Target, a Rieske domain-containing protein: MWVKVLDSAPKEGTMVKVTADDKNLFVTMNNGTLYAAENRCPHEDIELTLGCLKGNRVKCSLHGYSFDLVTGDSSEEDVDNMLTYPVKQENNEIYIEV

Starting antibody Fv, numbered sequentially along each chain: VH: QVQLQESGPGLVKPSETLSLTCTVSGGSVSSRNALWGWIRQPPGKGLEWIGSIDDDGFTEYNPSLKSRVTISVDTSKNQFSLKMNSMTAADTAVYYCARQDNDFDYSSGSTSIIGLEYWGQGTLVTVSS VL: QSALTQPPSVSGAPGQRVAISCTGSSADPRAFGGAHWYQQLPRTAPKLLIYGNSNRPSGVPDRFSGSQSGTSASLVITGLQPEDEADYFCQSFDPSLRAYVFGTGTKVTVL

In silico complex, binder last:
């Protein structure tokens, strides 16, 4: 099911915290591409929106672990992957599939 | 002010390994928020991203090249390097090193991608027998 | 290899306006087109001109502007000058290739 989360795409290079189906998620426009993921660092349970974007990864603020925006793959073998979600824009509005 | 300079051989034989080094001056290769990249451009053609390495040593590579590319950092020399195995004539190009500068904004908790702001002058690598 | 599509050339007289399109793949609903633009003068390294669709680095004249709409981005040069004659490339990340990709390039000719 597609849930509307934003009226328009985030500004390039920003992460916007959103809620869909009681899930804490974020949406980002990064390098011209839209992504959505769970707003939780798998290692320390801190919100990823408190970190930064570097390349095509989100970097957690606490220990510097990073996660691939396309796949969720962790930079560290013993850290779980970030959970990604399908995202799209229709009529300027942003939707996440939950 | 950050400056980048490529160095390495201008001629490589087919099947051999290309080894290039980028020397960083006016800043540190270990700078927090920097992403160091390699890009190439065949003569008269467009640009191709090869790969990058971040300040924590994490590498990412163009999947089309990943099987034969290694990027590394030597902090003692303030350099990062490219090795590309199994060179062919199709690999003839100008090779650039570059830096992407990411400014972190603590008030918003995010940064924007600045793109490739700093470039070396480029070095032509010709693959010929 | 997939690339961002740009017109191969555009031209204008001094003082005129030119626009360059950069169109991403429509097969990926996440892809929006090129986010960054580079100017490449003959026999030189590319120079970052626009980042994040519309931001100018320090030292880039305000006659250069960028925007994004749908799966396409645009670079506009107003008040075209002879020194603007160069190749222009857009850049984005292609999620299906999992690679940074550049546009096919546009040669701007000043008449």
């Amino acid at each position: 099911m597609w849930v509307k989360v934003l009226d328009s795409a985030p500004k390039e290079g920003t992460m916007v915290k959103v809620t869909a189906d009681d899930k804490n998620l974020f949406v980002t426009m990064n390098n011209g591409t839209l992504y959505a993921a769970e707003n939780r660092c798998p290692h320390e349970d801190i919100e990823l929106t408190l970190g930064c974007l570097k390349g095509n990864r989100v970097k957690c603020s606490l220990h510097g672990y990073s996660f691939d925006l396309v796949t969720g793959d962790s930079s560290e073998e013993d850290v779980d992957n970030m959970l990604t979600y399908p995202v799209k824009q229709e009529n300027n509005e942003i939707y996440i599939e939950v | 002010q950050v400056q980048l300079q490529e160095s390495g051989p201008g001629l490589v034989k087919p099947s051999e390994t290309l080894s290039l080094t980028c020397t960083v001056s006016g800043g540190s290769v270990s700078s927090r928020n920097a992403l160091w990249g390699w890009i190439r451009q065949p003569p008269g053609k467009g640009l191709e991203w090869i790969g990058s390495i971040d300040d924590d040593g994490f590498t990412e590579y163009n999947p089309s090249l990943k099987s034969r590319v290694t990027i590394s950092v030597d902090t003692s020399k303030n350099q990062f390097s490219l090795k590309m195995n199994s060179m062919t004539a199709a690999d003839t190009a100008v090779y650039y090193c570059a830096r992407q500068d990411n400014d972190f904004d603590y008030s918003s908790g995010s940064t924007s991608i600045i793109g490739l702001e700093y470039w070396g002058q480029g070095t032509l690598v010709t693959v010929s027998s | 290899q997939s690339a961002l599509t740009q017109p191969p050339s555009v031209s204008g007289a001094p003082g005129q306006r030119v626009a360059i399109s950069c169109t991403g793949s429509s097969a990926d609903p996440r892809a929006f087109g090129g986010a960054h633009w580079y100017q490449q003068l003959p026999r030189t390294a590319p120079k970052l001109l626009i980042y994040g669709n519309s931001n100018r680095p320090s030292g880039v004249p305000d006659r250069f502007s960028g925007s994004q709409s749908g799966t396409s981005a645009s670079l506009v040069i107003t008040g075209l000058q002879p020194e603007d004659e160069a190749d222009y490339f857009c850049q984005s990340f292609d999620p299906s290739l999992r690679a940074y990709v550049f546009g096919t390039g546009t040669k701007v000719t000043v008449l």

All structures and binding effects described here are computed, not measured.

## Round 1

Relative to the starting design, heavy-chain Ala34→Tyr with light-chain Arg30→Asn and Gly34→Ser is predicted to strengthen the association. In light-chain CDR1, Asn30 trades arginine's contact with target Val87 for packing and hydrogen bonding at Thr33, while Ser34 adds hydrogen bonds to the backbone of target Asn31 and Gly32. Small polar residues plausibly suit this exposed backbone. Heavy-chain Tyr34 makes no steady contact. All three mutations carry forward.

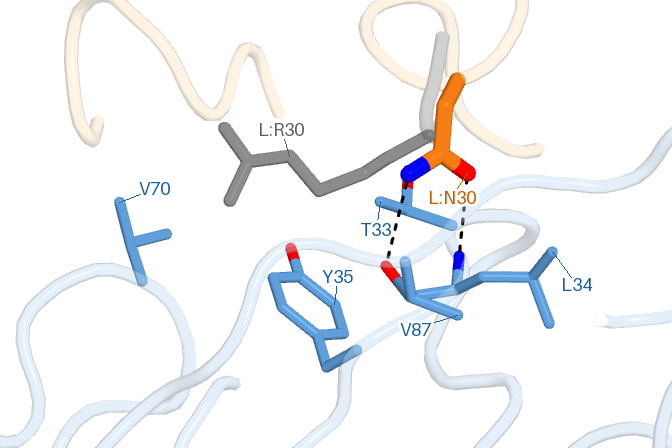
Light-chain Arg30→Asn beside target Thr33, Leu34 and Val87, with the old side chain gray, the new orange and the target blue. Each close-up shows one of several predicted models, with close polar atoms joined by dashes; only those that persist from model to model count as bonds in the text.

## Round 2

Combining heavy-chain Leu35→Arg and Asp55→Tyr with light-chain Pro95→Leu strongly disfavors predicted binding, and no reliable complex emerges. Tyrosine cannot reproduce the salt bridge from heavy-chain Asp55 to target Lys54, and the added arginine may be repelled by that lysine.

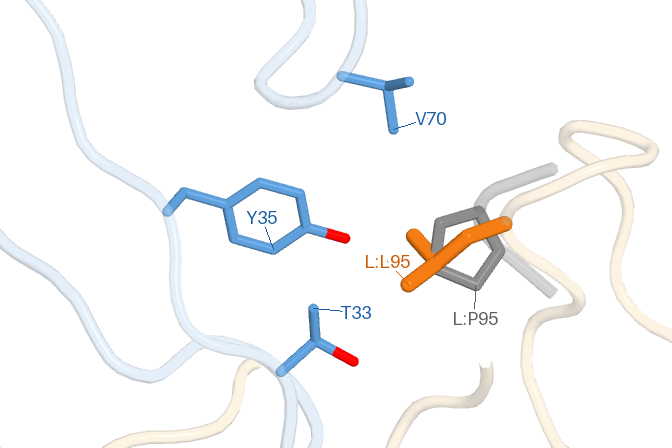
Light-chain Pro95→Leu, overlaid on the earlier pose, near target Thr33, Tyr35 and Val70.

## Round 3

Heavy-chain Asn102→Arg and Ser110→Gly with light-chain Gly33→Lys leave an about equally good binder in the model. Light-chain Lys33 reaches target Met29, Leu34 and Gln89, which glycine did not, but heavy-chain Thr111 loses its backbone hydrogen bond to target Gly13. These changes may cancel, and the incumbent stays.

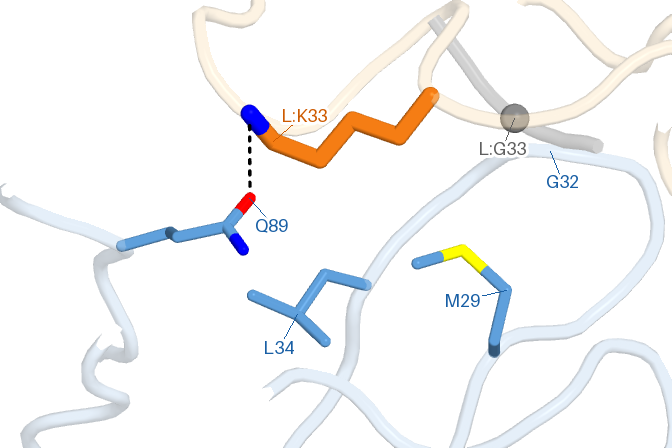
Light-chain Gly33→Lys near target Met29, Leu34 and Gln89, with the old binder overlaid on the new pose.

## Round 4

Heavy-chain Asp55→Gly with light-chain Ser92→Asn and Pro95→Phe is a large predicted loss for binding, leaving the placement uncertain. The charge facing target Lys54 is again removed. Light-chain Pro95 only grazes the target, so its role may be to shape CDR3.

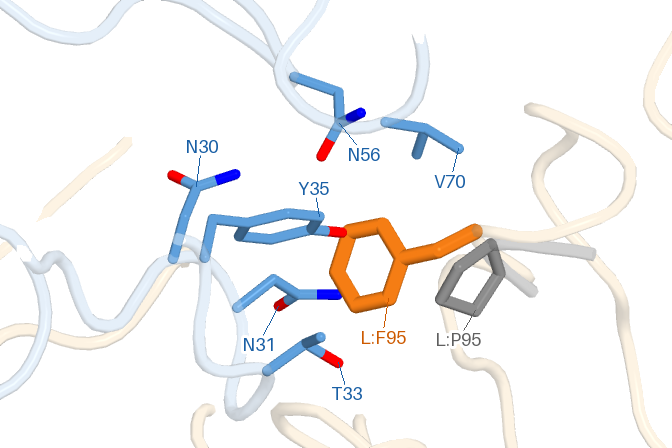
Light-chain Pro95→Phe, overlaid on the earlier pose, near target Thr33, Tyr35 and Val70.

## Round 5

Predicted binding strength for heavy-chain Asp55→Gly and Ser110→Tyr with light-chain Tyr100→Phe is far below the incumbent's, with no dependable pose. Pro95 is intact this time and the other replaced residues made only marginal contacts, which casts further suspicion on losing heavy-chain Asp55.

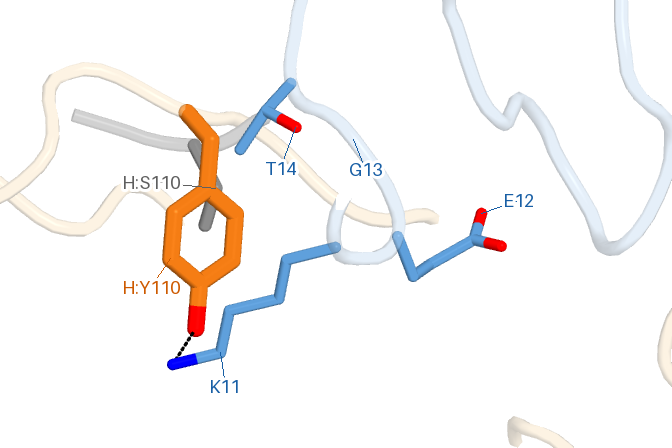
Heavy-chain Ser110→Tyr beside target Lys11 through Thr14.

## Round 6

For heavy-chain Leu35→Lys and Asp105→Gln with light-chain Ser34→Thr, the prediction in a word is worse. Light-chain Thr34 keeps serine's hydrogen bonds but not its packing against target Asn31, perhaps because the branched side chain fits less closely. Light-chain His36 also loses its hydrogen bond to Asn31, and the heavy-chain bond to target Gly13 disappears.

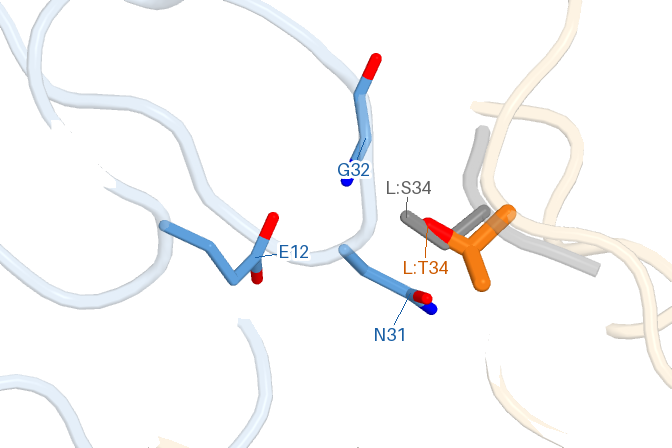
Light-chain Ser34→Thr near target Asn31 and Gly32.

## Round 7

Relative to the incumbent, heavy-chain Asp56→Gln, Glu60→Asn and Ser108→Glu greatly weaken the predicted association, and the docking becomes unreliable. Removing Glu60 should ease repulsion from target Asp68, but neutral Gln56 forfeits the salt bridge to target Lys59, possibly a greater cost.

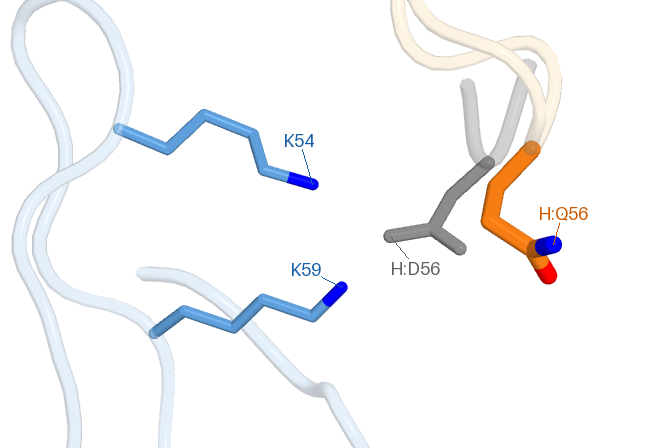
Heavy-chain Asp56→Gln, overlaid on the earlier pose, near target Lys54 and Lys59.

## Round 8

Heavy-chain Leu35→His and Phe58→Asn with light-chain Ser34→Ala strongly disfavor modelled binding, yielding no credible complex. Heavy-chain Phe58 lay against target Arg57 and Ser75, a surface that asparagine probably covers poorly. Alanine also removes the light-chain hydroxyl beside target Gly32.

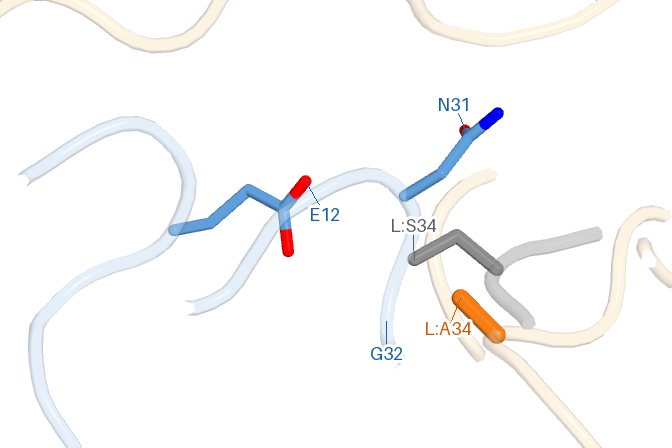
Light-chain Ser34→Ala near target Asn31 and Gly32.

## Round 9

Light-chain Gly33→Ser, Ser34→Gly and Pro95→Asn leave a much weaker predicted binder with no settled position. Gly34 restores a residue that originally made no steady contact, whereas serine engaged target Asn31 and Gly32. Losing proline may also loosen CDR3.

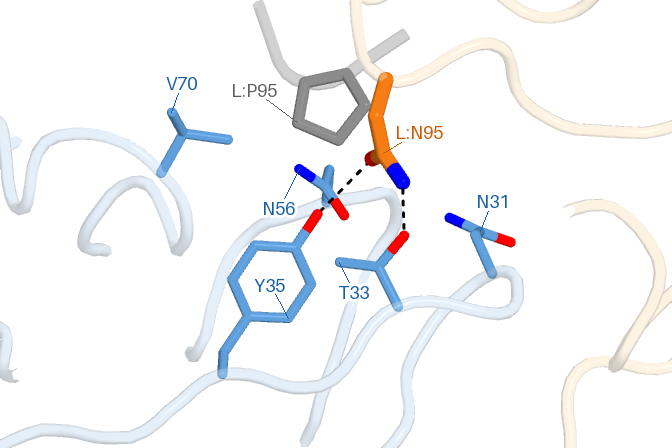
Light-chain Pro95→Asn near target Thr33, Tyr35 and Val70.

## Round 10

Heavy-chain Asp54→Glu, Ser110→Ala and Thr111→Val are together a predicted gain for binding. Where aspartate only packed against target Lys54, the longer glutamate forms salt bridges with Lys54 and Lys59. In CDR3, Ala110 settles against target Gly13, and Val111 retains the backbone hydrogen bond there. Although light-chain Arg98 loses a salt bridge to target Asp73, this variant becomes the incumbent.

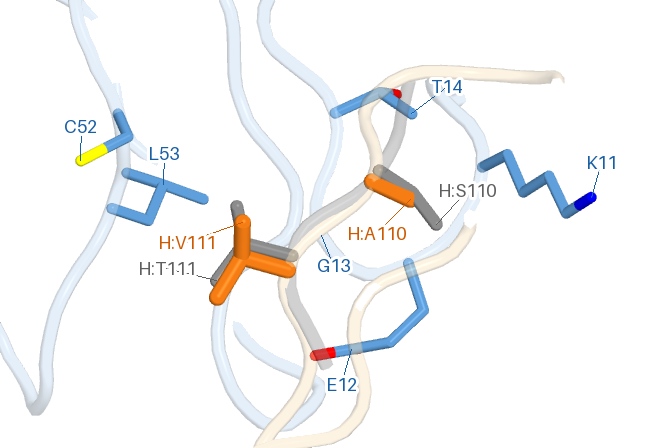
Heavy-chain Ser110→Ala and Thr111→Val near target Gly13, Cys52 and Leu53.

## Round 11

With heavy-chain Tyr34→Gln and light-chain Asn30→Trp and Ser34→Tyr, computed binding falls far below the incumbent's, and no trustworthy pose remains. Large rings replace the small light-chain residues that hydrogen-bonded along target Asn31 to Leu34, and may prevent that close approach.

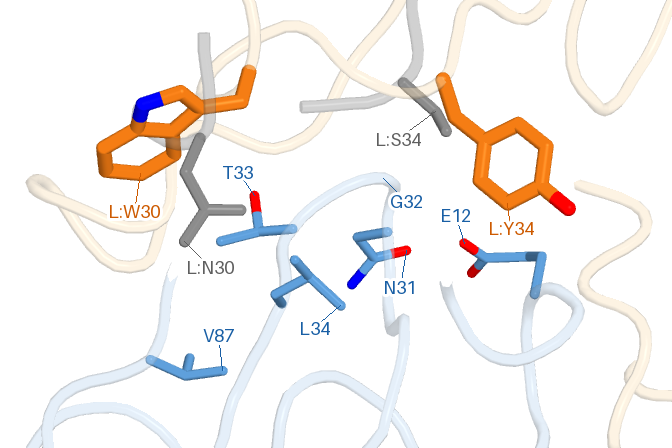
Light-chain Ser34→Tyr and Asn30→Trp beside target Asn31 through Leu34.

## Round 12

The computed verdict on heavy-chain Tyr34→Glu and Asp105→Ser with light-chain Phe93→Met is much worse, with the complex unresolved. Serine cannot keep heavy-chain Asp105's salt bridge to target Lys11, and flexible methionine replaces a ring resting on target Asn56. Either could contribute.

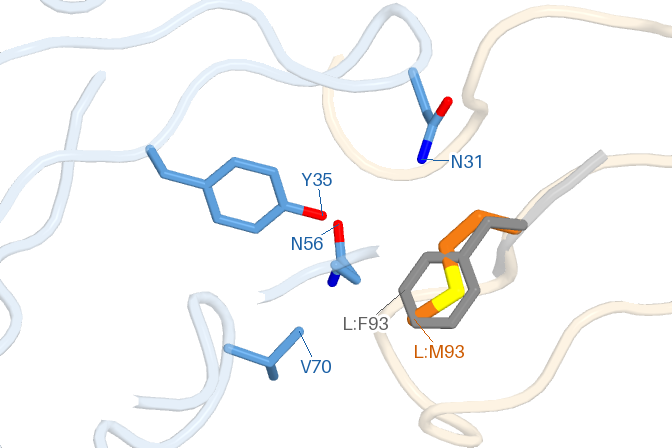
Light-chain Phe93→Met near target Asn31 and Asn56.

## Round 13

Against the incumbent, heavy-chain Asp55→Lys and Ser108→Tyr with light-chain Ser34→Gly sharply weaken the predicted association, giving no convincing arrangement. A positive charge replaces the salt-bridge partner of target Lys54, probably repelling it, and the light-chain serine beside target Asn31 is lost again.

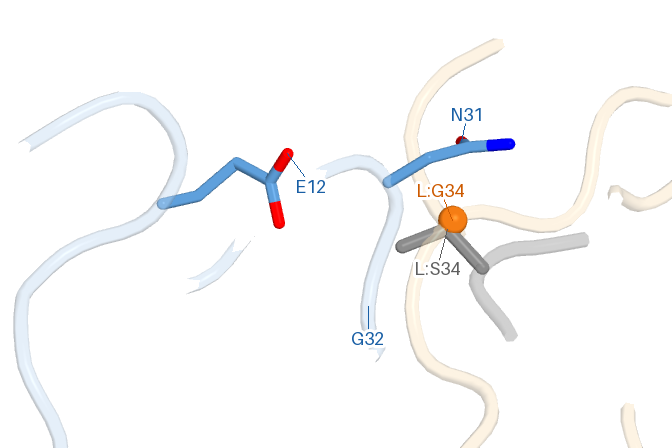
Light-chain Ser34→Gly, overlaid on the earlier pose, near target Asn31 and Gly32.

## Round 14

Within heavy-chain CDR3, Ala110→Tyr, Val111→His and Ser112→His disfavor predicted binding. The packing and backbone hydrogen bond at target Gly13 vanish, as do Ser112's packing on target Glu12 and the loop's salt bridge to Lys11. Consecutive bulky residues may push the loop away.

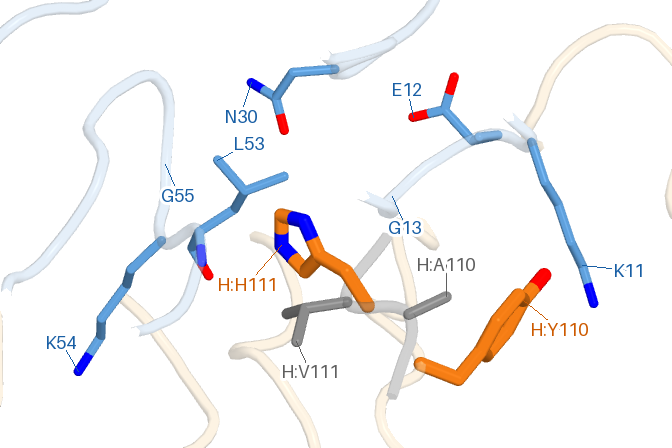
Heavy-chain Val111→His and Ala110→Tyr near target Lys11, Glu12 and Gly13.

## Round 15

Heavy-chain Ile113→Leu with light-chain Asn55→Arg and Arg98→Asn leaves predicted affinity about unchanged. Light-chain Asn98 exchanges a salt bridge to target Asp68 for a hydrogen bond and still packs on Val70, suggesting that the charge is dispensable. Heavy-chain Leu113 keeps target Asn31 but loses Gly55, and light-chain position 55 stays out of contact. The incumbent is retained.

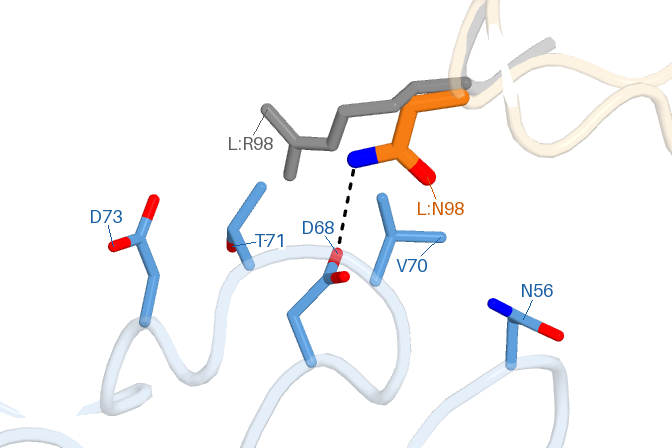
Light-chain Arg98→Asn near target Asp68, Val70 and Thr71.

## Round 16

Heavy-chain Val111→Phe with light-chain Ala31→Tyr and Phe93→Tyr is a modelled gain for binding. Heavy-chain Phe111 preserves the backbone bond to target Gly13 and extends onto Cys52 and Leu53, a plausible hydrophobic match. Light-chain Tyr93 contacts target Asn31 as well as Asn56, while Tyr31 only brushes the surface. Heavy-chain Asn102 gains hydrogen bonds to the backbone of target Leu53 and Gly55, though the Lys11 salt bridge is lost. All three mutations are kept.

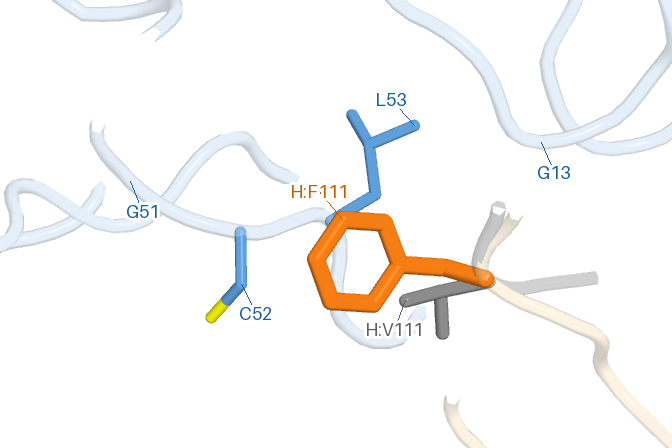
Heavy-chain Val111→Phe beside target Gly13, Cys52 and Leu53.

## Round 17

Predicted binding for light-chain Asp28→Thr, Asn30→Phe and Pro95→His is far weaker than the incumbent's, with no reliable pose. Phenylalanine cannot supply Asn30's hydrogen bond to the backbone of target Val87, and histidine replaces the proline packed on target Thr33.

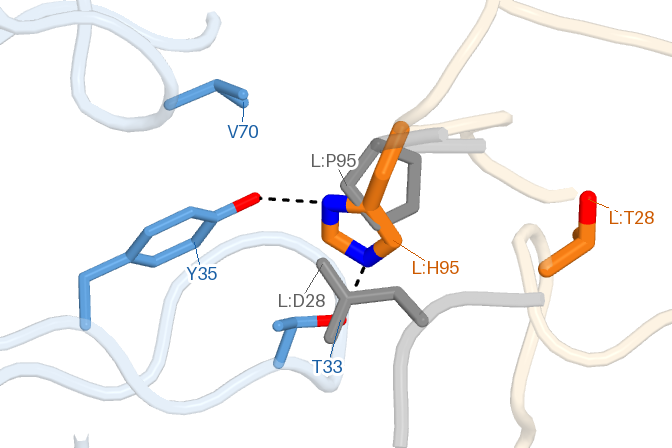
Light-chain Pro95→His and Asp28→Thr near target Thr33, Tyr35 and Val70.

## Round 18

Heavy-chain Ile113→Tyr with light-chain Tyr93→Gln and Pro95→Val is, by prediction, much worse, and the binder's placement is uncertain. The original residues packed against target Gly55, Asn31, Asn56 and Thr33, so several neighboring contacts may be disturbed at once.

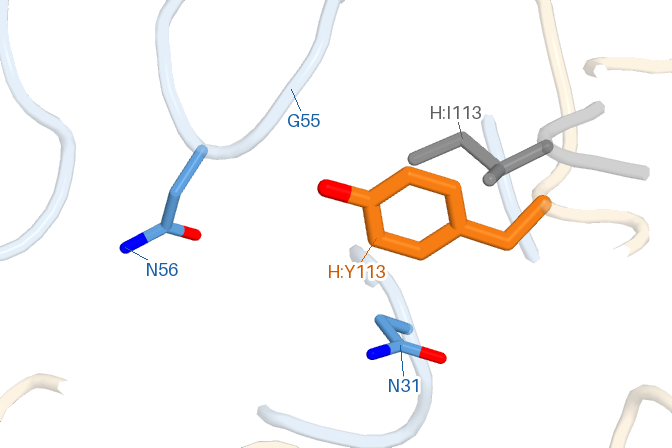
Heavy-chain Ile113→Tyr near target Asn31, Gly55 and Asn56.

## What the predictions favor

The best design, from round 16, has a confidently modelled interface and far better predicted binding than the start: VH: QVQLQESGPGLVKPSETLSLTCTVSGGSVSSRNYLWGWIRQPPGKGLEWIGSIEDDGFTEYNPSLKSRVTISVDTSKNQFSLKMNSMTAADTAVYYCARQDNDFDYSSGAFSIIGLEYWGQGTLVTVSS VL: QSALTQPPSVSGAPGQRVAISCTGSSADPNYFGSAHWYQQLPRTAPKLLIYGNSNRPSGVPDRFSGSQSGTSASLVITGLQPEDEADYFCQSYDPSLRAYVFGTGTKVTVL

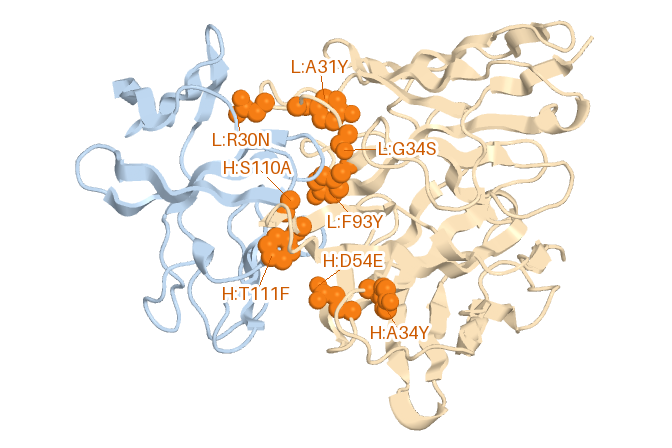
The final complex, with target pale blue, binder pale orange and side chains differing from the start as orange spheres.

Because mutations came in groups, individual preferences are inferences. The predictions favor acidic heavy-chain CDR2 residues facing the target's basic patch: Glu54, Asp55 and Asp56 for target Lys54 and Lys59, and Glu60 with aromatic Phe58 for target Arg57. In heavy-chain CDR3, they favor small Ala110 against target Gly13 and hydrophobic Phe111 over target Cys52 and Leu53.

On the light chain, small polar Asn30 and Ser34 suit target Asn31 to Leu34. Aromatic Phe32 covers target Met29, Leu34 and Gln89, Tyr93 covers target Asn31 and Asn56, and Pro95 rests on target Thr33.

The predictions discourage removing the heavy-chain CDR2 charges, crowding heavy-chain positions 110 to 112, or placing rings at light-chain positions 30 and 34. Every variant replacing heavy-chain Leu35 or Asp55, or light-chain Ser34 or Pro95, is predicted to bind less well.